This site asks a binder to cover a largely helical surface of leucine, valine and alanine while living with the arginines and glutamates scattered among them. Nonpolar side chains gain from being buried, whereas charged ones give up water at a cost unless they find a partner. The target is a calponin-homology (CH) domain-containing protein from Spirurina, and the sequence shown may be just one domain of it. However plausible they look, all structures and binding effects here are computed, and none has been measured.

Target: MQFDKDPSTFETAQDVADALKDGTRLCVLMNRLLDKTNALPYNAKPKMPFHKMENISNFLDAIKSYGVPEISCFQTVDLYENKQCYKVIECLRALAAVV

Starting binder, 90 residues: MSEEEEEEELERLVRILFRKFKEGFANLEKAEAKLLRAMRDEDASEEEREEAEEAYDRAAIRALRTIVIIVDKFERFERRRRRRRKKRRR

Predicted structure:
Amino acid sequence: MQFDKDPSTFETAQDVADALKDGTRLCVLMNRLLDKTNALPYNAKPKMPFHKMENISNFLDAIKSYGVPEISCFQTVDLYENKQCYKVIECLRALAAVV
Amino acid sequence: MSEEEEEEELERLVRILFRKFKEGFANLEKAEAKLLRAMRDEDASEEEREEAEEAYDRAAIRALRTIVIIVDKFERFERRRRRRRKKRRR
Repeated sequence: MQFDKDPSTFETAQDVADALKDGTRLCVLMNRLLDKTNALPYNAKPKMPFHKMENISNFLDAIKSYGVPEISCFQTVDLYENKQCYKVIECLRALAAVV
Repeated sequence: MSEEEEEEELERLVRILFRKFKEGFANLEKAEAKLLRAMRDEDASEEEREEAEEAYDRAAIRALRTIVIIVDKFERFERRRRRRRKKRRR
């Protein structure tokens, strides 16, 4: 998997949200929690919006099953709509609390 | 390195990297608590509130950046495993 920017150069939360936007990194992260029993399927090189949205949806379903309350989860559009990165942050914080 | 040893190394890496994941968001939670206190303090100056906002933003960036770094390390580890397995097939 190849990334466009070195993570050490990210200067805003939006820069990081852009790097998470296609859902691949979130799925890879979650897949390591599920590695031994249930691998999370995802599109590793999503070209179309629906591939990216499916990756994000699969991630969200997996974390809910793992124990993140649904009210803590962001909606798929929150990640695509450039102004709600704090909802993504809140969701990831909730995930960190249960792992 | 045997396949069993590679799997044990991966499991250690996973534990270390998820510990860093948890630490990053614990630090963010502390920064958020400080920000909320500054916003509730009617005597705080605008500069004090701005500084707390900036500290929160820096903590958020660090926590999110850690996710990207973790994933990159998993992918690099998997690429090295694939190369080792190809060499052993000879």

The binder meets the target with two helices. From the first, F18, F21 and F25 lie against a stretch that includes target L29, L33, L92 and A96. From the second, I61, L64, I67, V68 and V71 cover target T12, A13, V16, R25, L29 and their neighbors. Each design alters the parent sequence, meaning the best one so far, and is compared with it.

Swap in L10F+F18Y+V68A and the binder ends up much weaker in the prediction. In the parent, binder L10 grazes target R32, F18 rests on target L29, R32 and L33, and V68 on target P7 and R25. The variant has no reliable bound structure. A hydroxyl among leucines or a gap left by alanine could be costly, but the three changes cannot be separated.

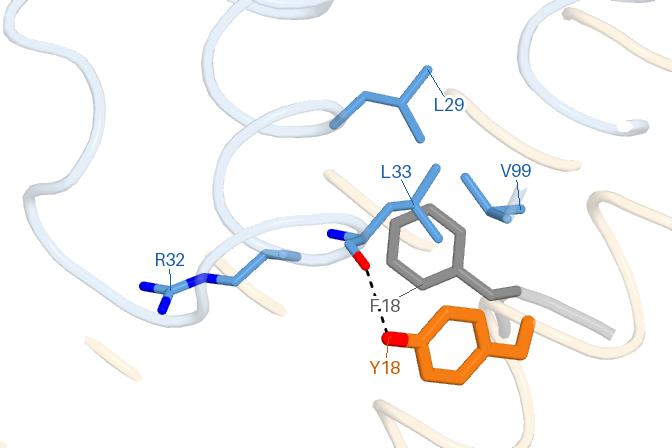
F18Y beside target L29, R32, L33 and V99, with the old side chain in gray, the new one in orange and target residues in blue. Throughout, dashed lines are the polar contacts of just the one model drawn; the discussion ignores those that don't recur across predictions.

Next is F21Q+L64R+E75N. Predicted verdict: a large loss. Binder F21 normally sits against target L29, L95, A96 and V99, and L64 against target A13, V16 and I89, while E75 has no lasting contact. No convincing complex emerges. Putting polar groups into two nonpolar patches is the likely trouble, though neither can be blamed individually.

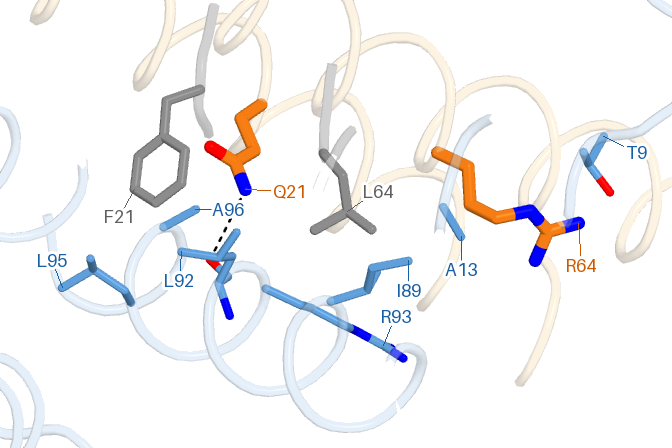
F21Q+L64R with target residues including A13, I89, L92, L95 and A96.

In comparison to the parent sequence, the binder carrying F21K shows a large predicted loss of affinity. This change alone is enough to leave the binding mode uncertain. The target residues around the phenyl ring, L29, L95, A96 and V99, offer no countercharge for lysine. Together with the earlier glutamine, this suggests that binder position 21 needs to be hydrophobic.

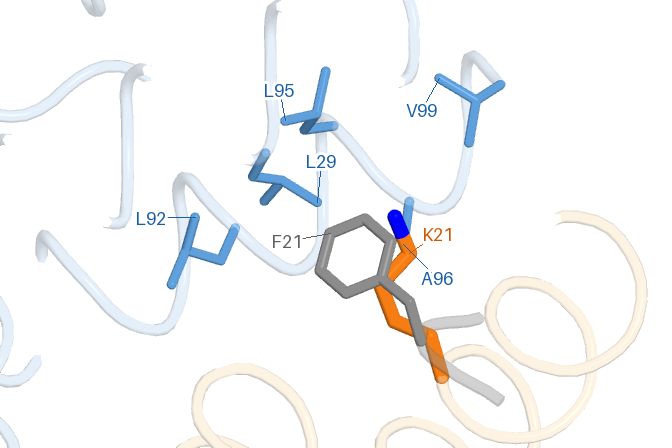
F21K among target L29, L92, L95, A96 and V99.

Swapped into the parent sequence, F25L is predicted to impair binding severely. Binder F25 lies across target L92, R93 and A96, and with leucine there the binder finds no dependable placement. Hydrophobicity alone seems insufficient. A flat ring may cover these residues, including the long arginine side chain, in a way that a smaller, branched group cannot.

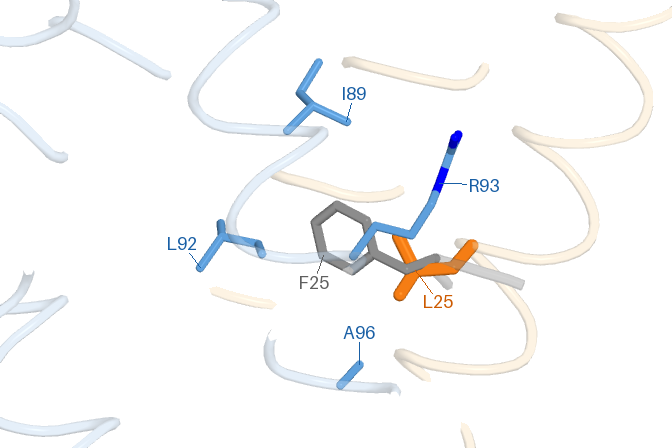
F25L near target I89, L92, R93 and A96.

Given E29P+L64A+V71Q, the expected binding is greatly diminished. Binder E29 only brushes target R93, but proline there could distort the first helix. Alanine removes most of the side chain that meets target A13, V16 and I89, and glutamine brings an amide to where valine touches target R25, V28 and L29. With no trustworthy complex to inspect, any of these could be responsible.

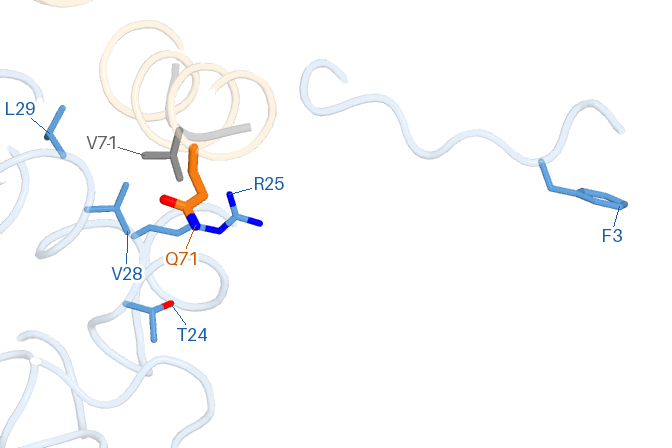
V71Q with target F3, T24, R25, V28 and L29.

Put in V68D and the binder comes out weaker in the prediction. Valine touches target P7 and R25, whereas aspartate keeps only R25 and forms a salt bridge with it. Binder R65 also leaves target P7, and binder I67 shifts from target L29 to L20. The new ion pair apparently does not repay the lost packing and the cost of stripping water from a carboxylate.

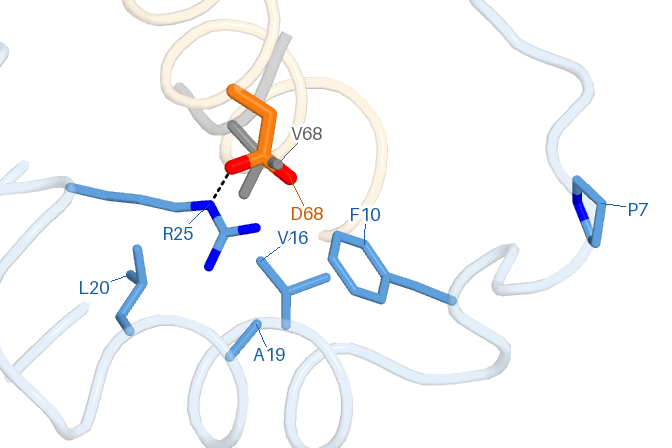
V68D with target P7, F10, V16, A19, L20 and R25.

Next is F25Y. Predicted verdict: a large loss. The ring that contacts target L92, R93 and A96 gains only a hydroxyl, yet the complex can no longer be modelled with confidence. That hydroxyl may be crowded or lack a hydrogen-bond partner. Since leucine also fares badly, binder position 25 appears sensitive to both shape and polarity.

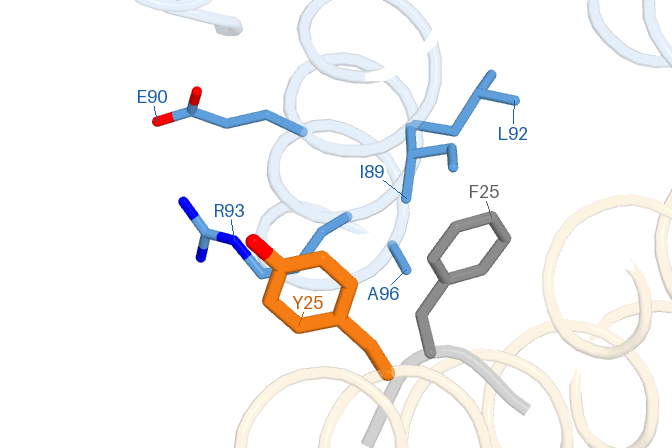
F25Y near target I89, E90, L92, R93 and A96.

Compared with the parent sequence, the binder carrying I67V shows a predicted gain in affinity. Isoleucine presses on target L29 and L92, while valine, one carbon smaller, touches those two and target L20 only lightly. The contacts alone do not explain the gain, although a smaller side chain might let the surrounding helix settle more comfortably. I67V is carried forward.

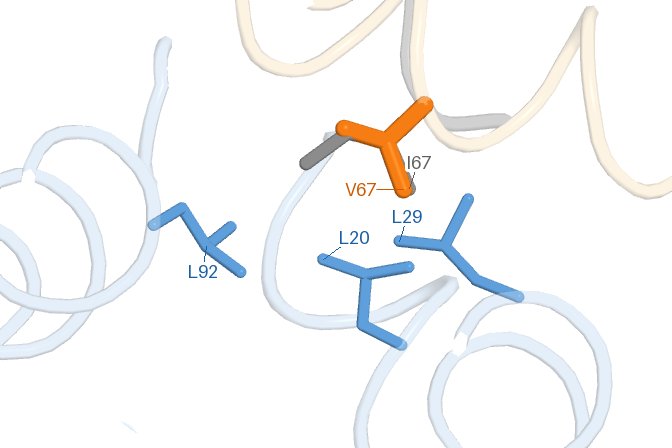
I67V among target L20, L29 and L92.

Introduced into this new parent, V14T is predicted to boost binding. Valine at binder position 14 scarcely reaches target R32, but threonine makes a hydrogen bond to it. The two side chains have almost the same shape, so the benefit probably comes from offering the arginine an oxygen acceptor without adding bulk. V14T joins the parent sequence.

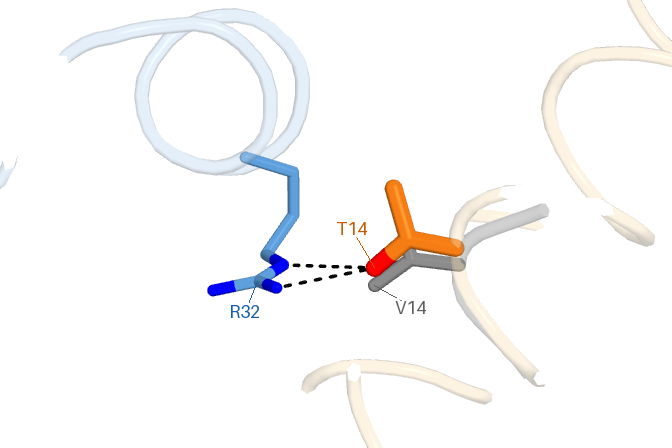
V14T beside target R32.

Given A33R+I61V+V71A, the expected binding is improved. Binder position 33 has no stable target contact before or after. V61 keeps the isoleucine's contacts with target T12 and A13, while A71 stays on target R25 but gives up V28 and L29. Elsewhere, binder R65 gains a salt bridge to target E11, V68 reaches target A19, and F21 loses target L29. Smaller side chains may allow the second helix to reseat, but no single change can claim the credit. All three are kept.

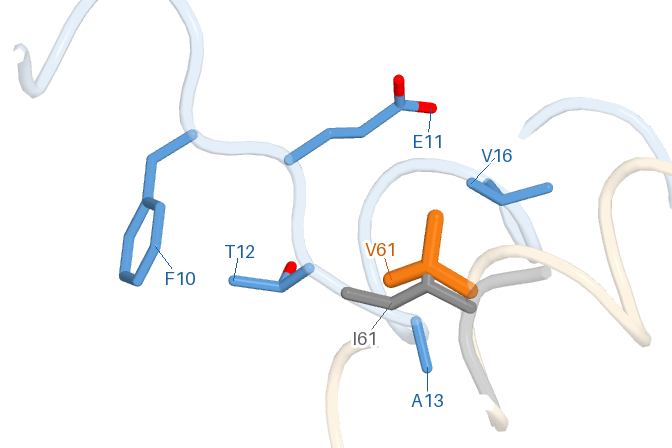
I61V with target F10, E11, T12, A13 and V16.

Swap in R65L and the binder is predicted to bind much like the parent sequence. The salt bridge to target E11 gives way to nonpolar contact with target F10 and V16. Binder V67 and A71 pick up target L20 and V28, respectively, while V61 loses target A13 and V68 loses target A19. These trades seem to cancel, and the parent keeps its arginine.

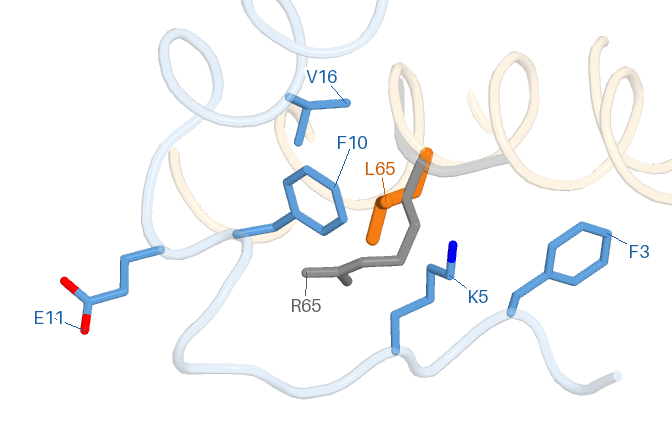
R65L near target F3, K5, F10, E11 and V16.

Next is E50R. Predicted verdict: neutral. Neither residue at this position on the binder's second helix holds a contact with the target, which probably explains why reversing the charge matters so little. Binder A71 gains target V28 and V68 loses target A19, with no net effect. The change is not adopted.

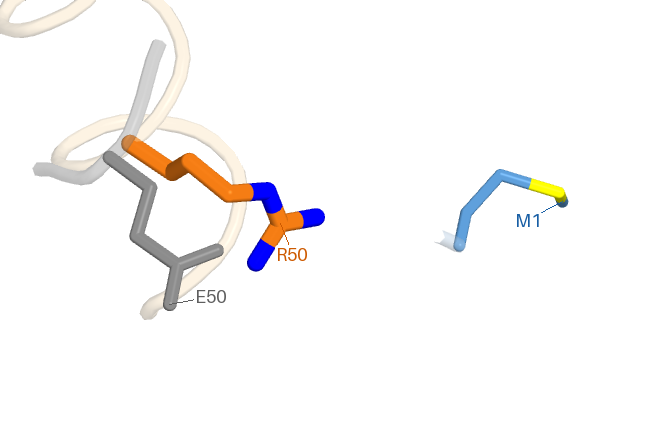
E50R with target M1.

Relative to the parent sequence, the binder carrying K34R+R49Q+E50R shows essentially no change in predicted affinity. None of these binder positions engages the target consistently, in either form. Exchanging one water-loving side chain for another outside the interface would be expected to do little, and the parent stays as it is.

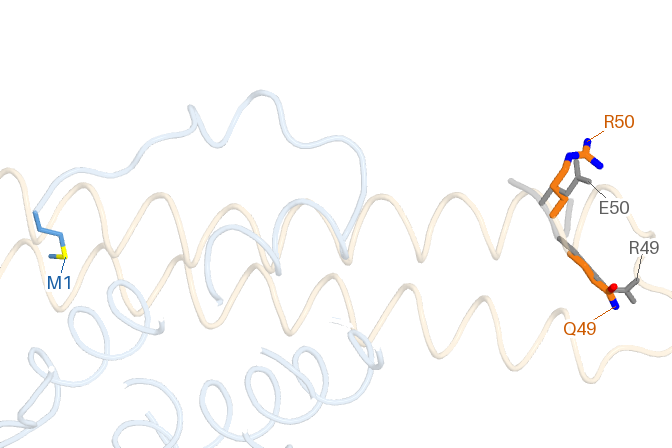
E50R and R49Q with target M1.

Swapped into the parent sequence, E75D does not appreciably alter predicted binding. The binder's glutamate skims target V28 and Y42, and the shorter aspartate skims only V28. The charge is preserved and the lost contact is marginal, so side-chain length seems unimportant here. E75 remains.

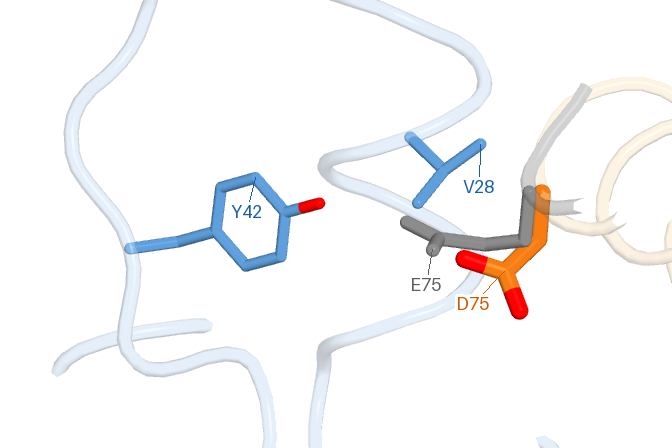
E75D near target V28 and Y42.

Given F18L, the expected binding is diminished. The binder's phenylalanine spans target L29, R32 and L33, but leucine holds only L33. Binder F21 and A71 gain target L29 and V28, respectively, while the R65 salt bridge and the V68 contact with target A19 disappear. The ring's reach across three target residues is probably what leucine cannot replace, and F18 is retained.

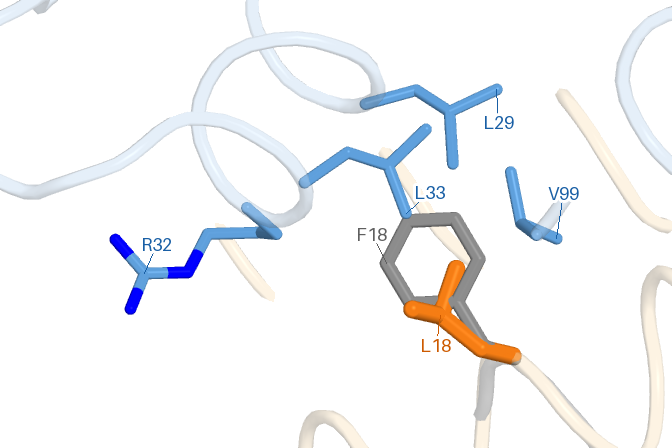
F18L beside target L29, R32, L33 and V99.

Put in E47R and the predicted binding ends up about the same as the parent's. Binder position 47 makes no persistent target contact with either charge. Binder V68 again slips off target A19, suggesting that this particular contact contributes little. The change is set aside.

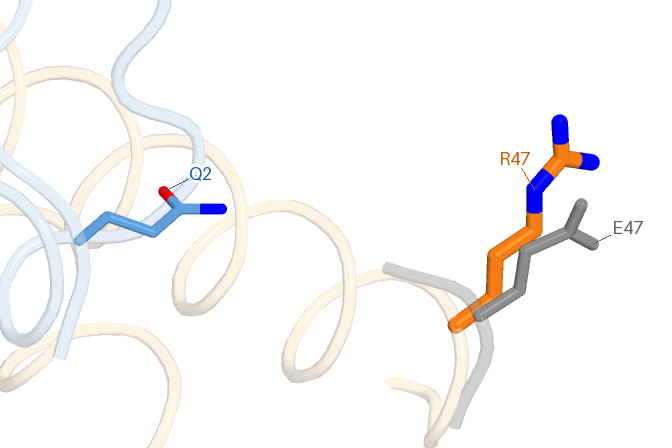
E47R with target Q2.

Next is E8R. Predicted verdict: neutral. This position near the start of the binder's first helix stays clear of the target in both forms. Binder V68 loses target A19 and the salt bridge from binder R65 to target E11 drops out, which supports the idea that this ion pair is dispensable. The parent is unchanged.

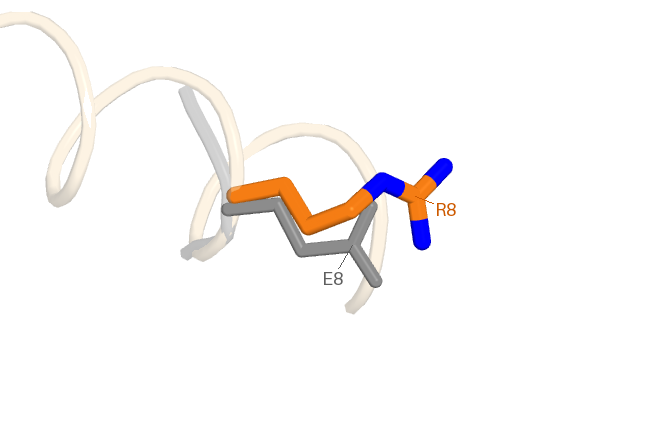
E8R, with no target residue close enough to be drawn.

Against the parent sequence, the binder carrying R40E+E50R+E53Q shows no clear change in predicted affinity. All three binder positions lack regular target contacts before and after, and no contacts shift elsewhere. Rearranging charge away from the interface again seems to offer nothing, so these changes are left behind.

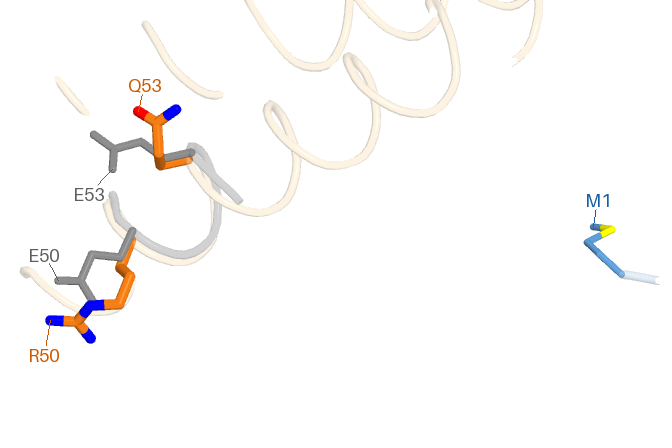
E50R and E53Q with target M1.

Introduced into the parent sequence, F25W+A60E+F74I is predicted to impair binding. Binder W25 preserves the contacts with target L92, R93 and A96. E60 presses on target A13 and I89, which alanine only grazes, and I74 adds target V28 to the existing R32 contact. Binder V67 gains packing on target L20 and L92, and R65 trades its salt bridge for a hydrogen bond to the backbone of target F10. Meanwhile, binder F18 loses target R32 and V61 loses target A13. A carboxylate against nonpolar residues is a plausible cost, but the larger ring at 25 or the missing ring at 74 could also contribute. None of the three is kept.

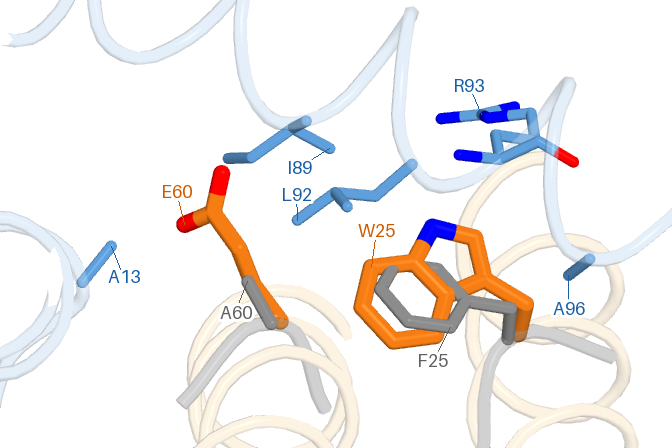
F25W+A60E with target A13, I89, L92, R93 and A96.

The best design overall carries V14T+A33R+I61V+I67V+V71A. It is predicted to bind far better than the starting binder, with a confidently modelled interface.

Final binder: MSEEEEEEELERLTRILFRKFKEGFANLEKAERKLLRAMRDEDASEEEREEAEEAYDRAAVRALRTVVIIADKFERFERRRRRRRKKRRR

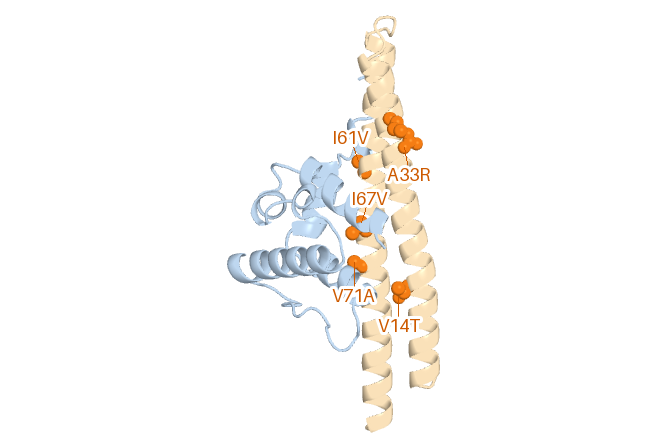
The whole final complex, with the target in pale blue, the binder in pale orange and the side chains that differ from the start as orange spheres.

For this target, the predictions favor three phenylalanines on the binder's first helix: F18 on target L29, R32 and L33, F21 on target L95, A96 and V99, and F25 on target L92, R93 and A96. On the second helix they favor compact nonpolar side chains, with valine at 67 and 68 and, supported only as part of a combined change, valine at 61 and alanine at 71. Binder L64, on target A13, V16 and I89, is worth keeping, although its replacements appear only alongside other changes.

Around this core, the predictions favor a small hydrogen-bonding side chain at binder position 14, facing target R32. The final model also has binder K22 bonded to the backbone of target A96 and V99, and salt bridges from binder E7, E32 and D72 to target K36, R93 and R25, respectively, none of them tested directly. Binder position 65 accepts either arginine or leucine, and charge changes away from the interface bring no predicted benefit. The changes to avoid are leucine at 18 or 25, tyrosine at 25, and a charge at 21 or 68, even where that charge can form a salt bridge.